Scientist: A tyrosine caps a hydrophobic stretch of helix beside a strand in our target, lactate dehydrogenase from Fructilactobacillus.

The target sequence is MAENIREPLMQFRMAINDIISRGFNGKIMIDCPHDEIFVYFAAYFSGLDVKKIIGLGTLPQEIILREALVRKFNVSGDDINVNTLGLNTHNLVAWSRVYIGPSTLLSYIADDSENYDDKIINNFSEQIGNHKIVSNSVIQSKAVMRLLTCVYGENSLICSVTSLKKENDKLSLSLGPKLVNQFGIFRSINLQLADNEQEELTHDAEWSMDIIENIKKGNKNGKKN

The 63-residue starting minibinder is MDENIEKADVVIVMPRGEFREFQRENAGMDDDEFTAYFNRYLRLLVKERKDAGYNTRIVVVRR

Modelled complex:
């Protein structure tokens, strides 16, 4: 994994430095695989307020899942409440918190005698897991548009964008739902997860920070970590 | 560099170092063709925002 990011990260550093050196003081939106790493280093390289640095995170996969739920249940996307979580290369879904109108997805599955809940959930998980960030420009552009309406003050959105928090000058990865509005990453939203979901999310955060710290220590030649 | 970046309200940065996944389909990859497709789509989005008074820029970061 680190070798797949090494070259892009060096080129990314140069682009961020160039942007900042010109006096840019707006918001940076990051659209790439493993954006948890690039979001971290955007803050690390730039010194911008962390709320101004927004990775698309799992919002593209959330759009895919919402569209799949629209097709499955024949309802408007506005009637669906769903959150994807985790890393854009390792999506998690809070399945117990997925709603179709006033009722949970799980209650609909329980009432459908012809469909077993594992099969339906596995099919949805496969659809979002097959998303290829680099080559699926339509889905990525939908995510960008939704975030742009928020940062320009036309809307607000609760979604799992990739973000950071800074405490006592220490940067750390902040996974989980965020309220996004005209101020950028406005606040974290607490979402109650099943124990196994929380364990996976914690593991993803720790694993990502380990990679980031390894890059910081081994960045002697840039490309090698 | 271009003065347009420093005037932007939002810069969308797109690192593109994972081309191995579609190297077969983009052998000798025409980065300019792929970038032009993506920029054209996002350029229409950016133009819509500019007509509403917002300034958005896109930076594609190549290998």
């Amino acid at each position: 994994m680190a070798e797949n990011i090494r070259e892009p990260l060096m080129q990314f550093r140069m682009a961020i430095n160039d942007i900042i050196s010109r006096g840019f003081n707006g918001k940076i939106m990051i659209d790439c695989p493993h954006d948890e790493i690039f979001v971290y280093f955007a803050a690390y390289f730039s010194g911008l307020d962390v709320k101004k640095i927004i990775g698309l995170g799992t919002l593209p996969q959330e759009i895919i899942l919402r569209e799949a739920l629209v097709r499955k249940f024949n309802v408007s996307g506005d009637d669906i409440n769903v959150n994807t979580l985790g890393l854009n290369t390792h999506n998690l879904v809070a399945w117990s918190r997925v709603y179709i109108g006033p009722s949970t997805l799980l209650s609909y599955i329980a009432d459908d005698s012809e469909n077993y809940d594992d099969k339906i959930i596995n099919n949805f998980s496969e659809q979002i897991g097959n998303h290829k960030i680099v080559s699926n420009s339509v889905i990525q552009s939908k995510a960008v548009m939704r975030l742009l309406t928020c940062v320009y003050g036309e809307n607000s959105l609760i979604c799992s964008v990739t973000s950071l928090k800074k405490e006592n000058d220490k940067l750390s990865l902040s996974l989980g739902p965020k309220l996004v509005n005209q101020f950028g990453i406005f606040r974290s939203i607490n979402l109650q997860l099943a124990d196994n979901e929380q364990e996976e999310l914690t593991h993803d955060a720790e694993w990502s920070m380990d990679i980031i710290e390894n890059i910081k220590k081994g960045n002697k030649n840039g490309k090698k970590n | 560099m271009d003065e347009n970046i420093e005037k932007a309200d939002v810069v969308i940065v797109m690192p593109r170092g994972e081309f191995r996944e579609f190297q077969r389909e983009n052998a000798g990859m025409d980065d300019d063709e792929f970038t032009a497709y993506f920029n054209r789509y996002l350029r229409l989005l950016v133009k819509e925002r500019k007509d509403a008074g917002y300034n958005t820029r896109i930076v594609v970061v190549r290998r």

How do they meet?

Colleague: All structures and outcomes here come from comparing computed models, not from measurement. Binder Asp9, Val11 and Val13 form backbone hydrogen bonds along target Lys27, Met29 and Asp31. The binder's second helix lies against the target helix ending in that tyrosine, Tyr152.

Scientist: What do M1Q, at the binder's tip, and V13W, in its first strand, do?

Colleague: Predicted affinity is about unchanged, so the start remains the running best. Trp13 keeps the strand pairing and extends from target Phe12 to Ala15, Ile16, Ile19 and Ile28. The pose shifts, and Gln1 gives up target Asp18 and Arg22, so gains and losses may cancel.

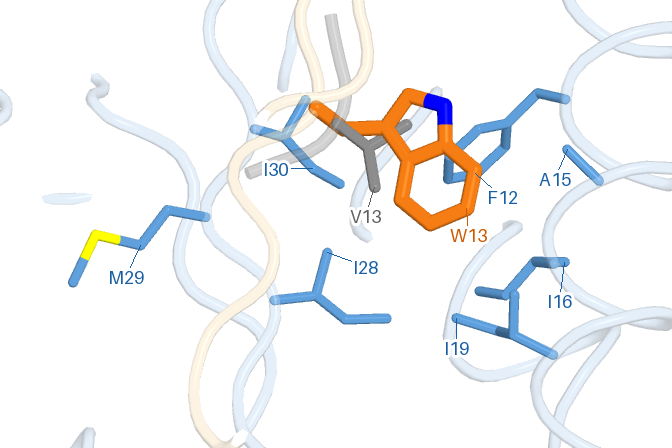
V13W near target Phe12, Ile16 and Ile19, with the old side chain gray, the new one orange and target residues blue. Only one of the repeated predictions is pictured each time, with dashes for its possible hydrogen bonds; the text counts only contacts that most of the models share.

Scientist: What about the loop replacements D9M and N55W?

Colleague: That variant is a far poorer predicted binder. Asp9 pairs with target Lys27 and rests on Tyr152, which binder Asn55 only grazes. The variant cannot be placed reliably, so the cause is unclear.

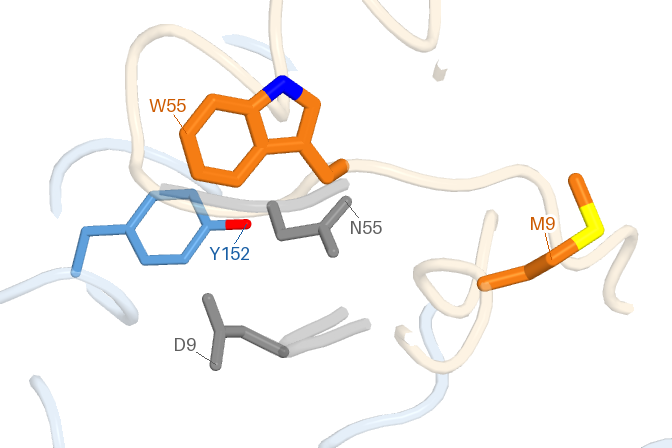
D9M and N55W beside target Tyr152, with the variant laid onto the earlier pose.

Scientist: And M1Y, with L45T in the second helix?

Colleague: It comes out about level and is not kept. Tyr1 retains target Asp18 and Arg22, while the smaller Thr45 loses leucine's contact with target Met145 and Leu148. In the shifted pose, binder Phe38 reaches Met145, perhaps compensating.

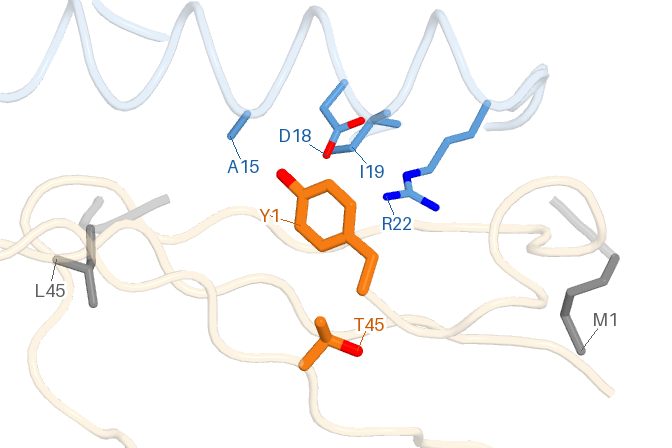
M1Y and L45T, with target Asp18 and Arg22 and the old binder laid onto the new pose.

Scientist: How do F19W, in the first helix, and N39D, in the second, fare?

Colleague: Predicted affinity is far higher, and this becomes the running best. Phe19 has no stable partner, whereas Trp19 lies against target Met1, Asn4, Ile5 and His34. The pose shifts, giving binder Arg24 a salt bridge to target Asp31. Position 39 has no lasting contact either way, so the larger ring is a plausible cause, though it is not tested alone.

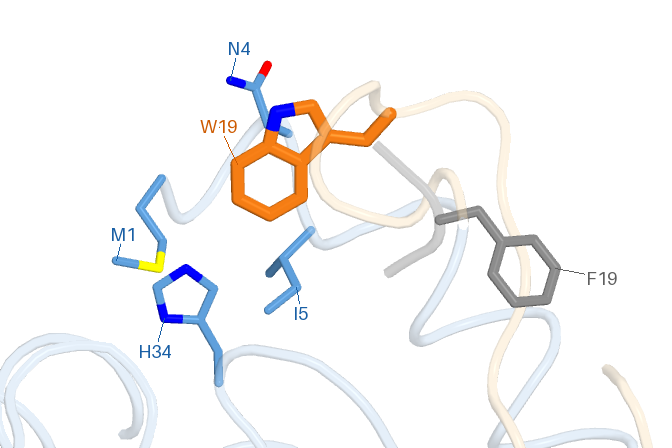
F19W near target Met1, Asn4, Ile5 and His34, with the old binder laid onto the new pose.

Scientist: What does adding Y37W in the second helix do?

Colleague: It gives a better predicted binder and is carried forward. Tyr37 only brushes target Val138 and Ser141, while Trp37 settles against target Ser141 and Met145. The broader indole probably spans a gap to the methionine's nonpolar side chain.

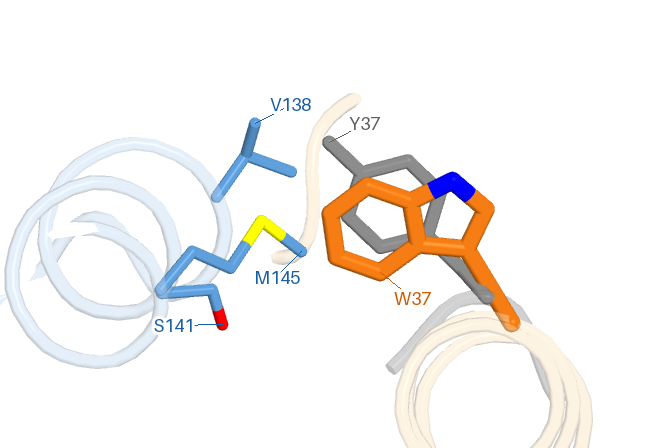
Y37W beside target Val138, Ser141 and Met145.

Scientist: Suppose V11A in the first strand comes with F22H in the first helix?

Colleague: The pair comes out far behind in the prediction. Ala11 keeps the backbone pairing and touches target Phe24. Phe22 sits against target Pro8, Pro33 and Phe38, but His22 merely skims target Ser135 and Asn136. Lost hydrophobic burial at either position could be responsible.

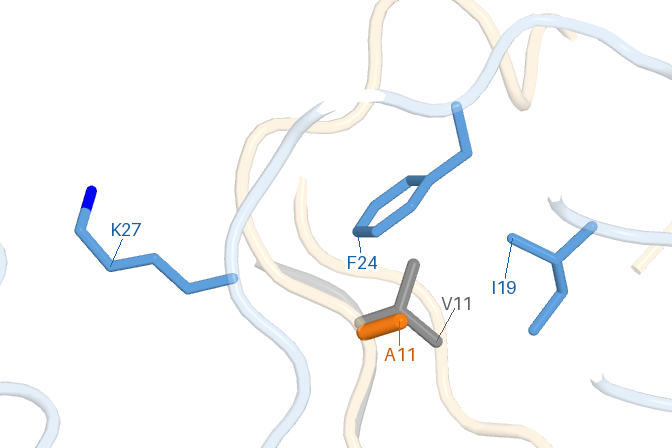
V11A beside target Ile19, Phe24 and Lys27.

Scientist: And F22H with the loop replacement Y54F?

Colleague: This is expected to be a much weaker binder. His22 again leaves the nonpolar patch, binder Arg24 loses its salt bridge, and neither ring at position 54 holds a contact. F22H is the shared suspect, though neither trial isolates it.

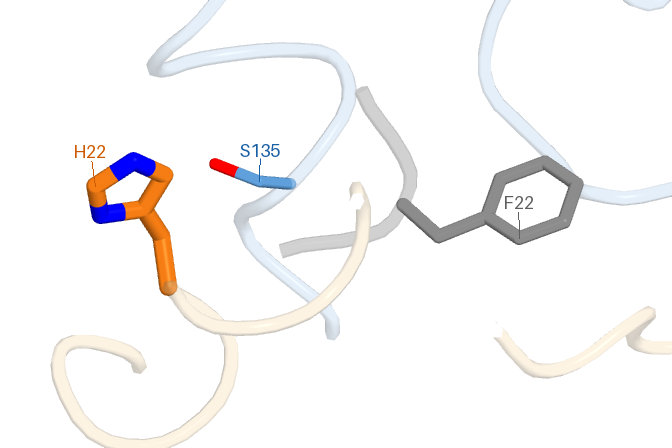
F22H near target Ser135, with the old binder laid onto the new pose.

Scientist: What does I12Y do in the first strand?

Colleague: Predicted affinity is far lower. Ile12 fits against target Met29 and Val144, while the tyrosine variant has no dependable pose. A long ring with a polar tip may not fit there.

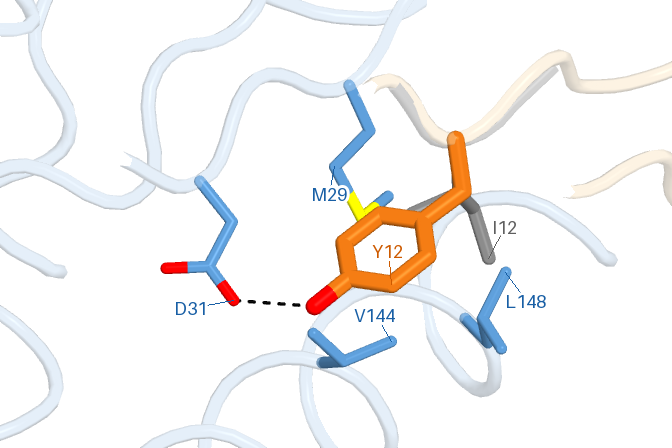
I12Y among target Met29, Asp31, Val144 and Leu148.

Scientist: How about V13P, with R49G in the second helix?

Colleague: It falls far behind in the prediction, and its placement is uncertain. Val13 pairs with target Met29 and Asp31, and binder Arg49 hydrogen-bonds to the backbone of target Tyr152. Proline lacks the amide hydrogen used in strand pairing, and glycine tends to loosen helices, so either could hurt.

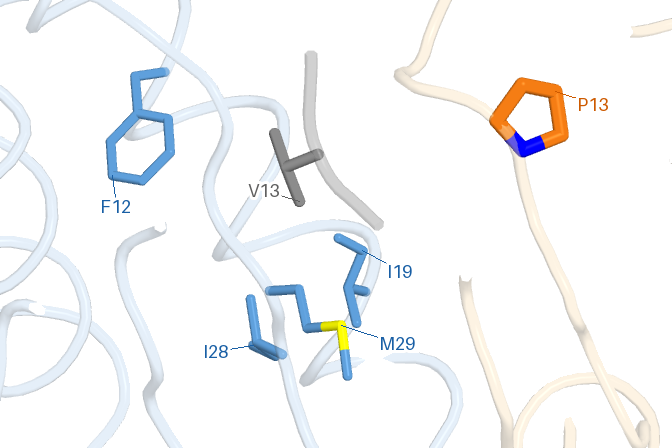
V13P near target Phe12, Ile28 and Met29, with the variant laid onto the earlier pose.

Scientist: And I12V alone?

Colleague: It is a much poorer predicted binder, with no trustworthy pose. Valine is only one carbon smaller, so together with I12Y this suggests that the space by target Met29 and Val144 demands a close fit.

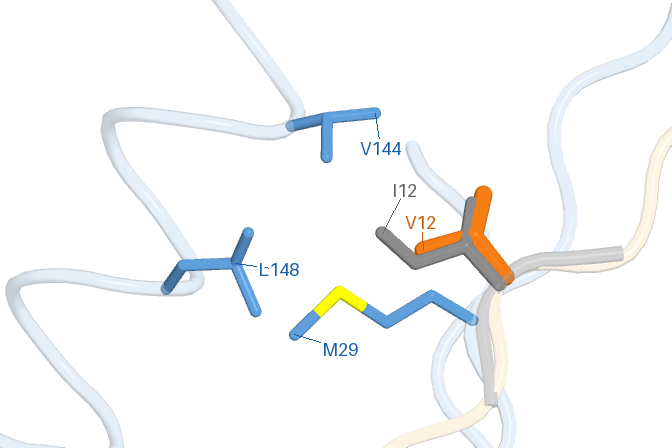
I12V beside target Met29, Val144 and Leu148.

Scientist: What happens with V11F, plus R24H in the first helix?

Colleague: Binding is expected to be far weaker, and no clear pose emerges. Val11 lies on target Phe24 within the strand pairing, where a ring might crowd. Histidine, shorter and mostly neutral, would probably lose arginine's salt bridge to target Asp31.

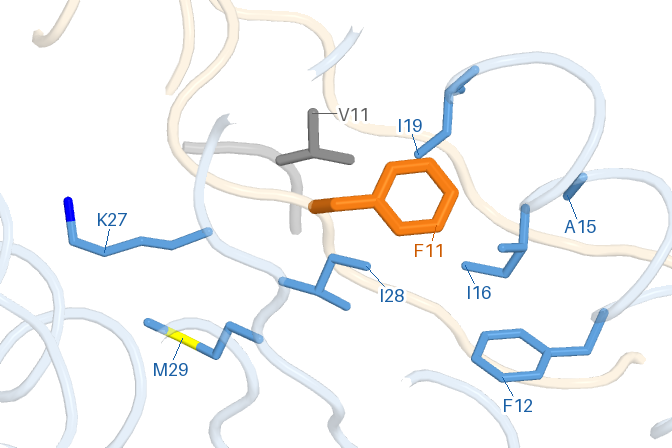
V11F among target Phe12, Ile19, Lys27 and Ile28.

Scientist: What about M1L?

Colleague: Predicted affinity is much lower, and the binder's position is unresolved. Binder Met1 only grazes target Asp18 and Arg22, and earlier variants tolerate glutamine or tyrosine here, so the contacts do not explain this.

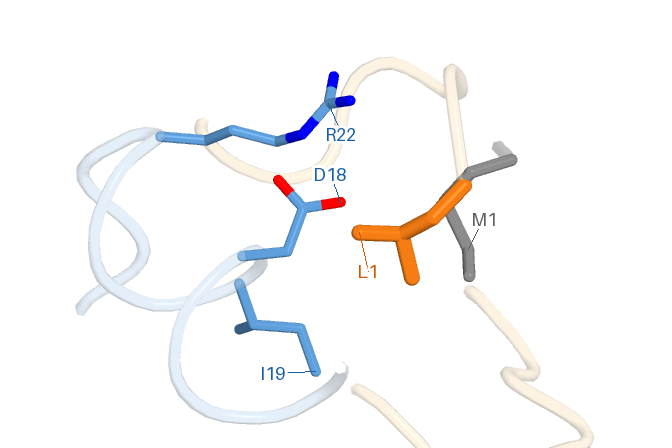
M1L near target Asp18, Ile19 and Arg22.

Scientist: And I12V combined with I58L in the second strand?

Colleague: That comes out far behind in the prediction, without a reliable pose. Ile58 rests on target Leu148 and Tyr152, but I12V alone already gives a large drop, so we learn only that Leu58 does not rescue it.

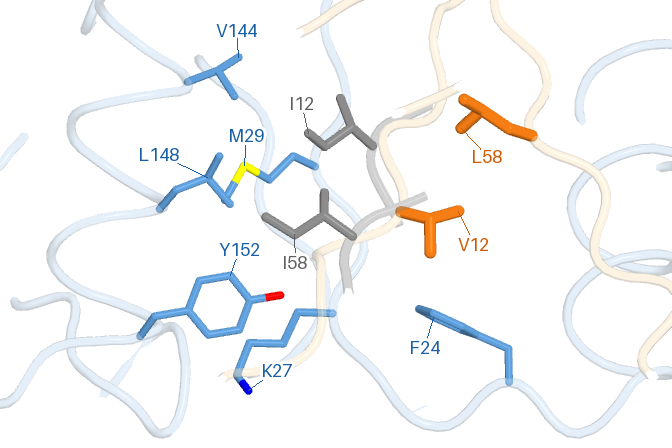
I12V and I58L with target Met29, Val144, Leu148 and Tyr152.

Scientist: How do W19D and F38R, one in each helix, compare?

Colleague: They make a far poorer predicted binder. In the running best, Trp19 covers target Ile5, Pro8 and Phe38, whereas Asp19 meets Asn4 and Pro8 in a shifted pose. The binder's own Phe38 lies on target Ser141, Val144 and Met145, which Arg38 abandons. Charges seem ill suited to these largely nonpolar surfaces.

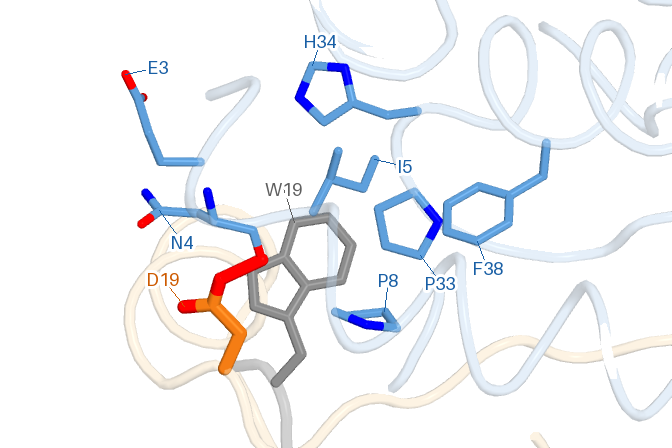
W19D near target Asn4, Ile5, Pro8 and Phe38.

Scientist: And E21F with F34N, also one in each helix?

Colleague: Predicted affinity is far lower. Phe21 loses glutamate's faint touch on target Pro33 and His34, while Asn34 keeps target Ser137 and adds Asn136. Those changes explain little. Losses elsewhere may matter, including binder Arg24's salt bridge and binder Ile12's contact with target Val144.

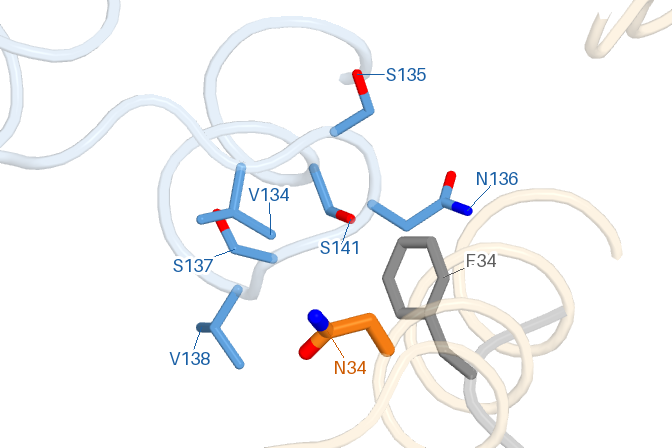
F34N beside target Val134, Asn136 and Ser137.

Scientist: What comes of R49F with Y54F?

Colleague: The variant is expected to be a far stronger binder and becomes the running best. Position 49 trades target Tyr152 for Val144, Met145 and Leu148. Position 54, previously unengaged, now covers target Met145, Leu148, Thr149 and Tyr152 as the pose shifts. Both rings plausibly bury this hydrophobic helix face, though their contributions cannot be separated.

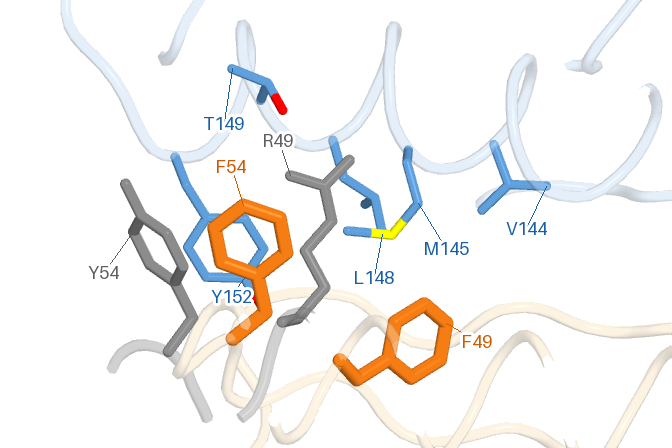
R49F and Y54F with target Val144, Met145, Leu148 and Tyr152, and the old binder laid onto the new pose.

Scientist: And R40K with Y41A, in the second helix?

Colleague: They come out far behind in the prediction. Lys40 loses only a light touch on target Ser137. Tyr41 hydrogen-bonds to target Asp31 and lies along Ser137, Gln140 and Ser141, whereas Ala41 scarcely reaches Ser141 and the pose shifts. Removing that bridge between the target's strand and helix is the likelier cause.

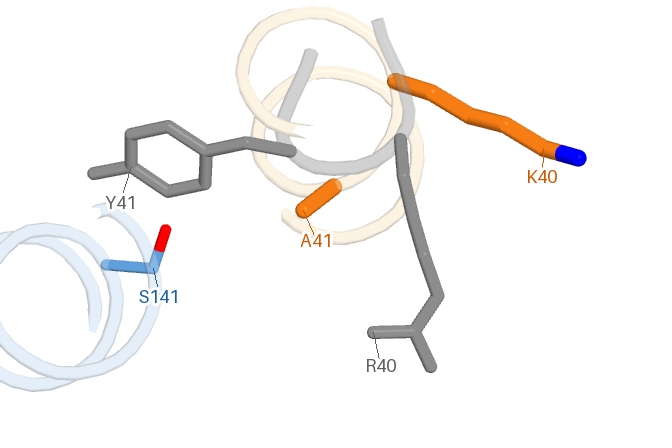
R40K and Y41A near target Ser141, with the old binder laid onto the new pose.

Scientist: Which design is best overall?

Colleague: The one carrying F19W, Y37W, N39D, R49F and Y54F, a far better predicted binder than the start, with a confidently modelled interface.

Its sequence is MDENIEKADVVIVMPRGEWREFQRENAGMDDDEFTAWFDRYLRLLVKEFKDAGFNTRIVVVRR

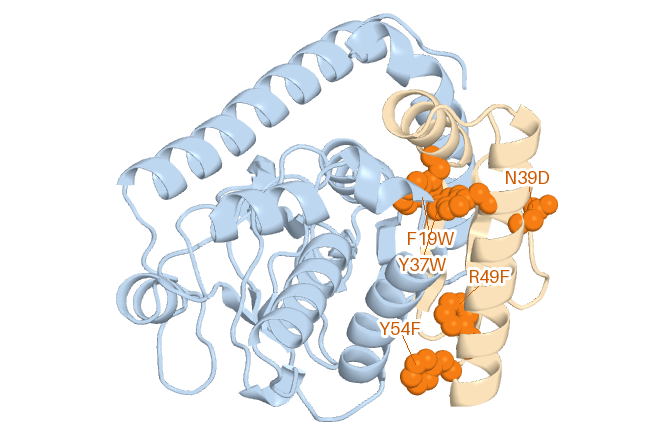
The final complex, with the target pale blue, the binder pale orange and side chains that differ from the start as orange spheres.

Scientist: So what does this target want from a binder?

Colleague: The predictions favor backbone pairing from binder positions 9, 11 and 13 to target Lys27, Met29 and Asp31, with isoleucine at 12 against Met29.

Around that strand they favor aromatic side chains, whose partners move with the pose. In the final model, binder Trp19 and Tyr41 hydrogen-bond to target Asp31, binder Phe22 rests on target Pro33 and Val134, and binder Trp37 bonds to that valine's backbone. Phenylalanines at 49 and 54 cover the target helix from Val144 to Tyr152.

The predictions disfavor tyrosine or valine at 12 and, for unclear reasons, leucine at 1. Less certainly, because the replacements come in pairs, they argue against proline in the pairing strand, charges at 19 or 38, histidine at 22 and alanine at 41.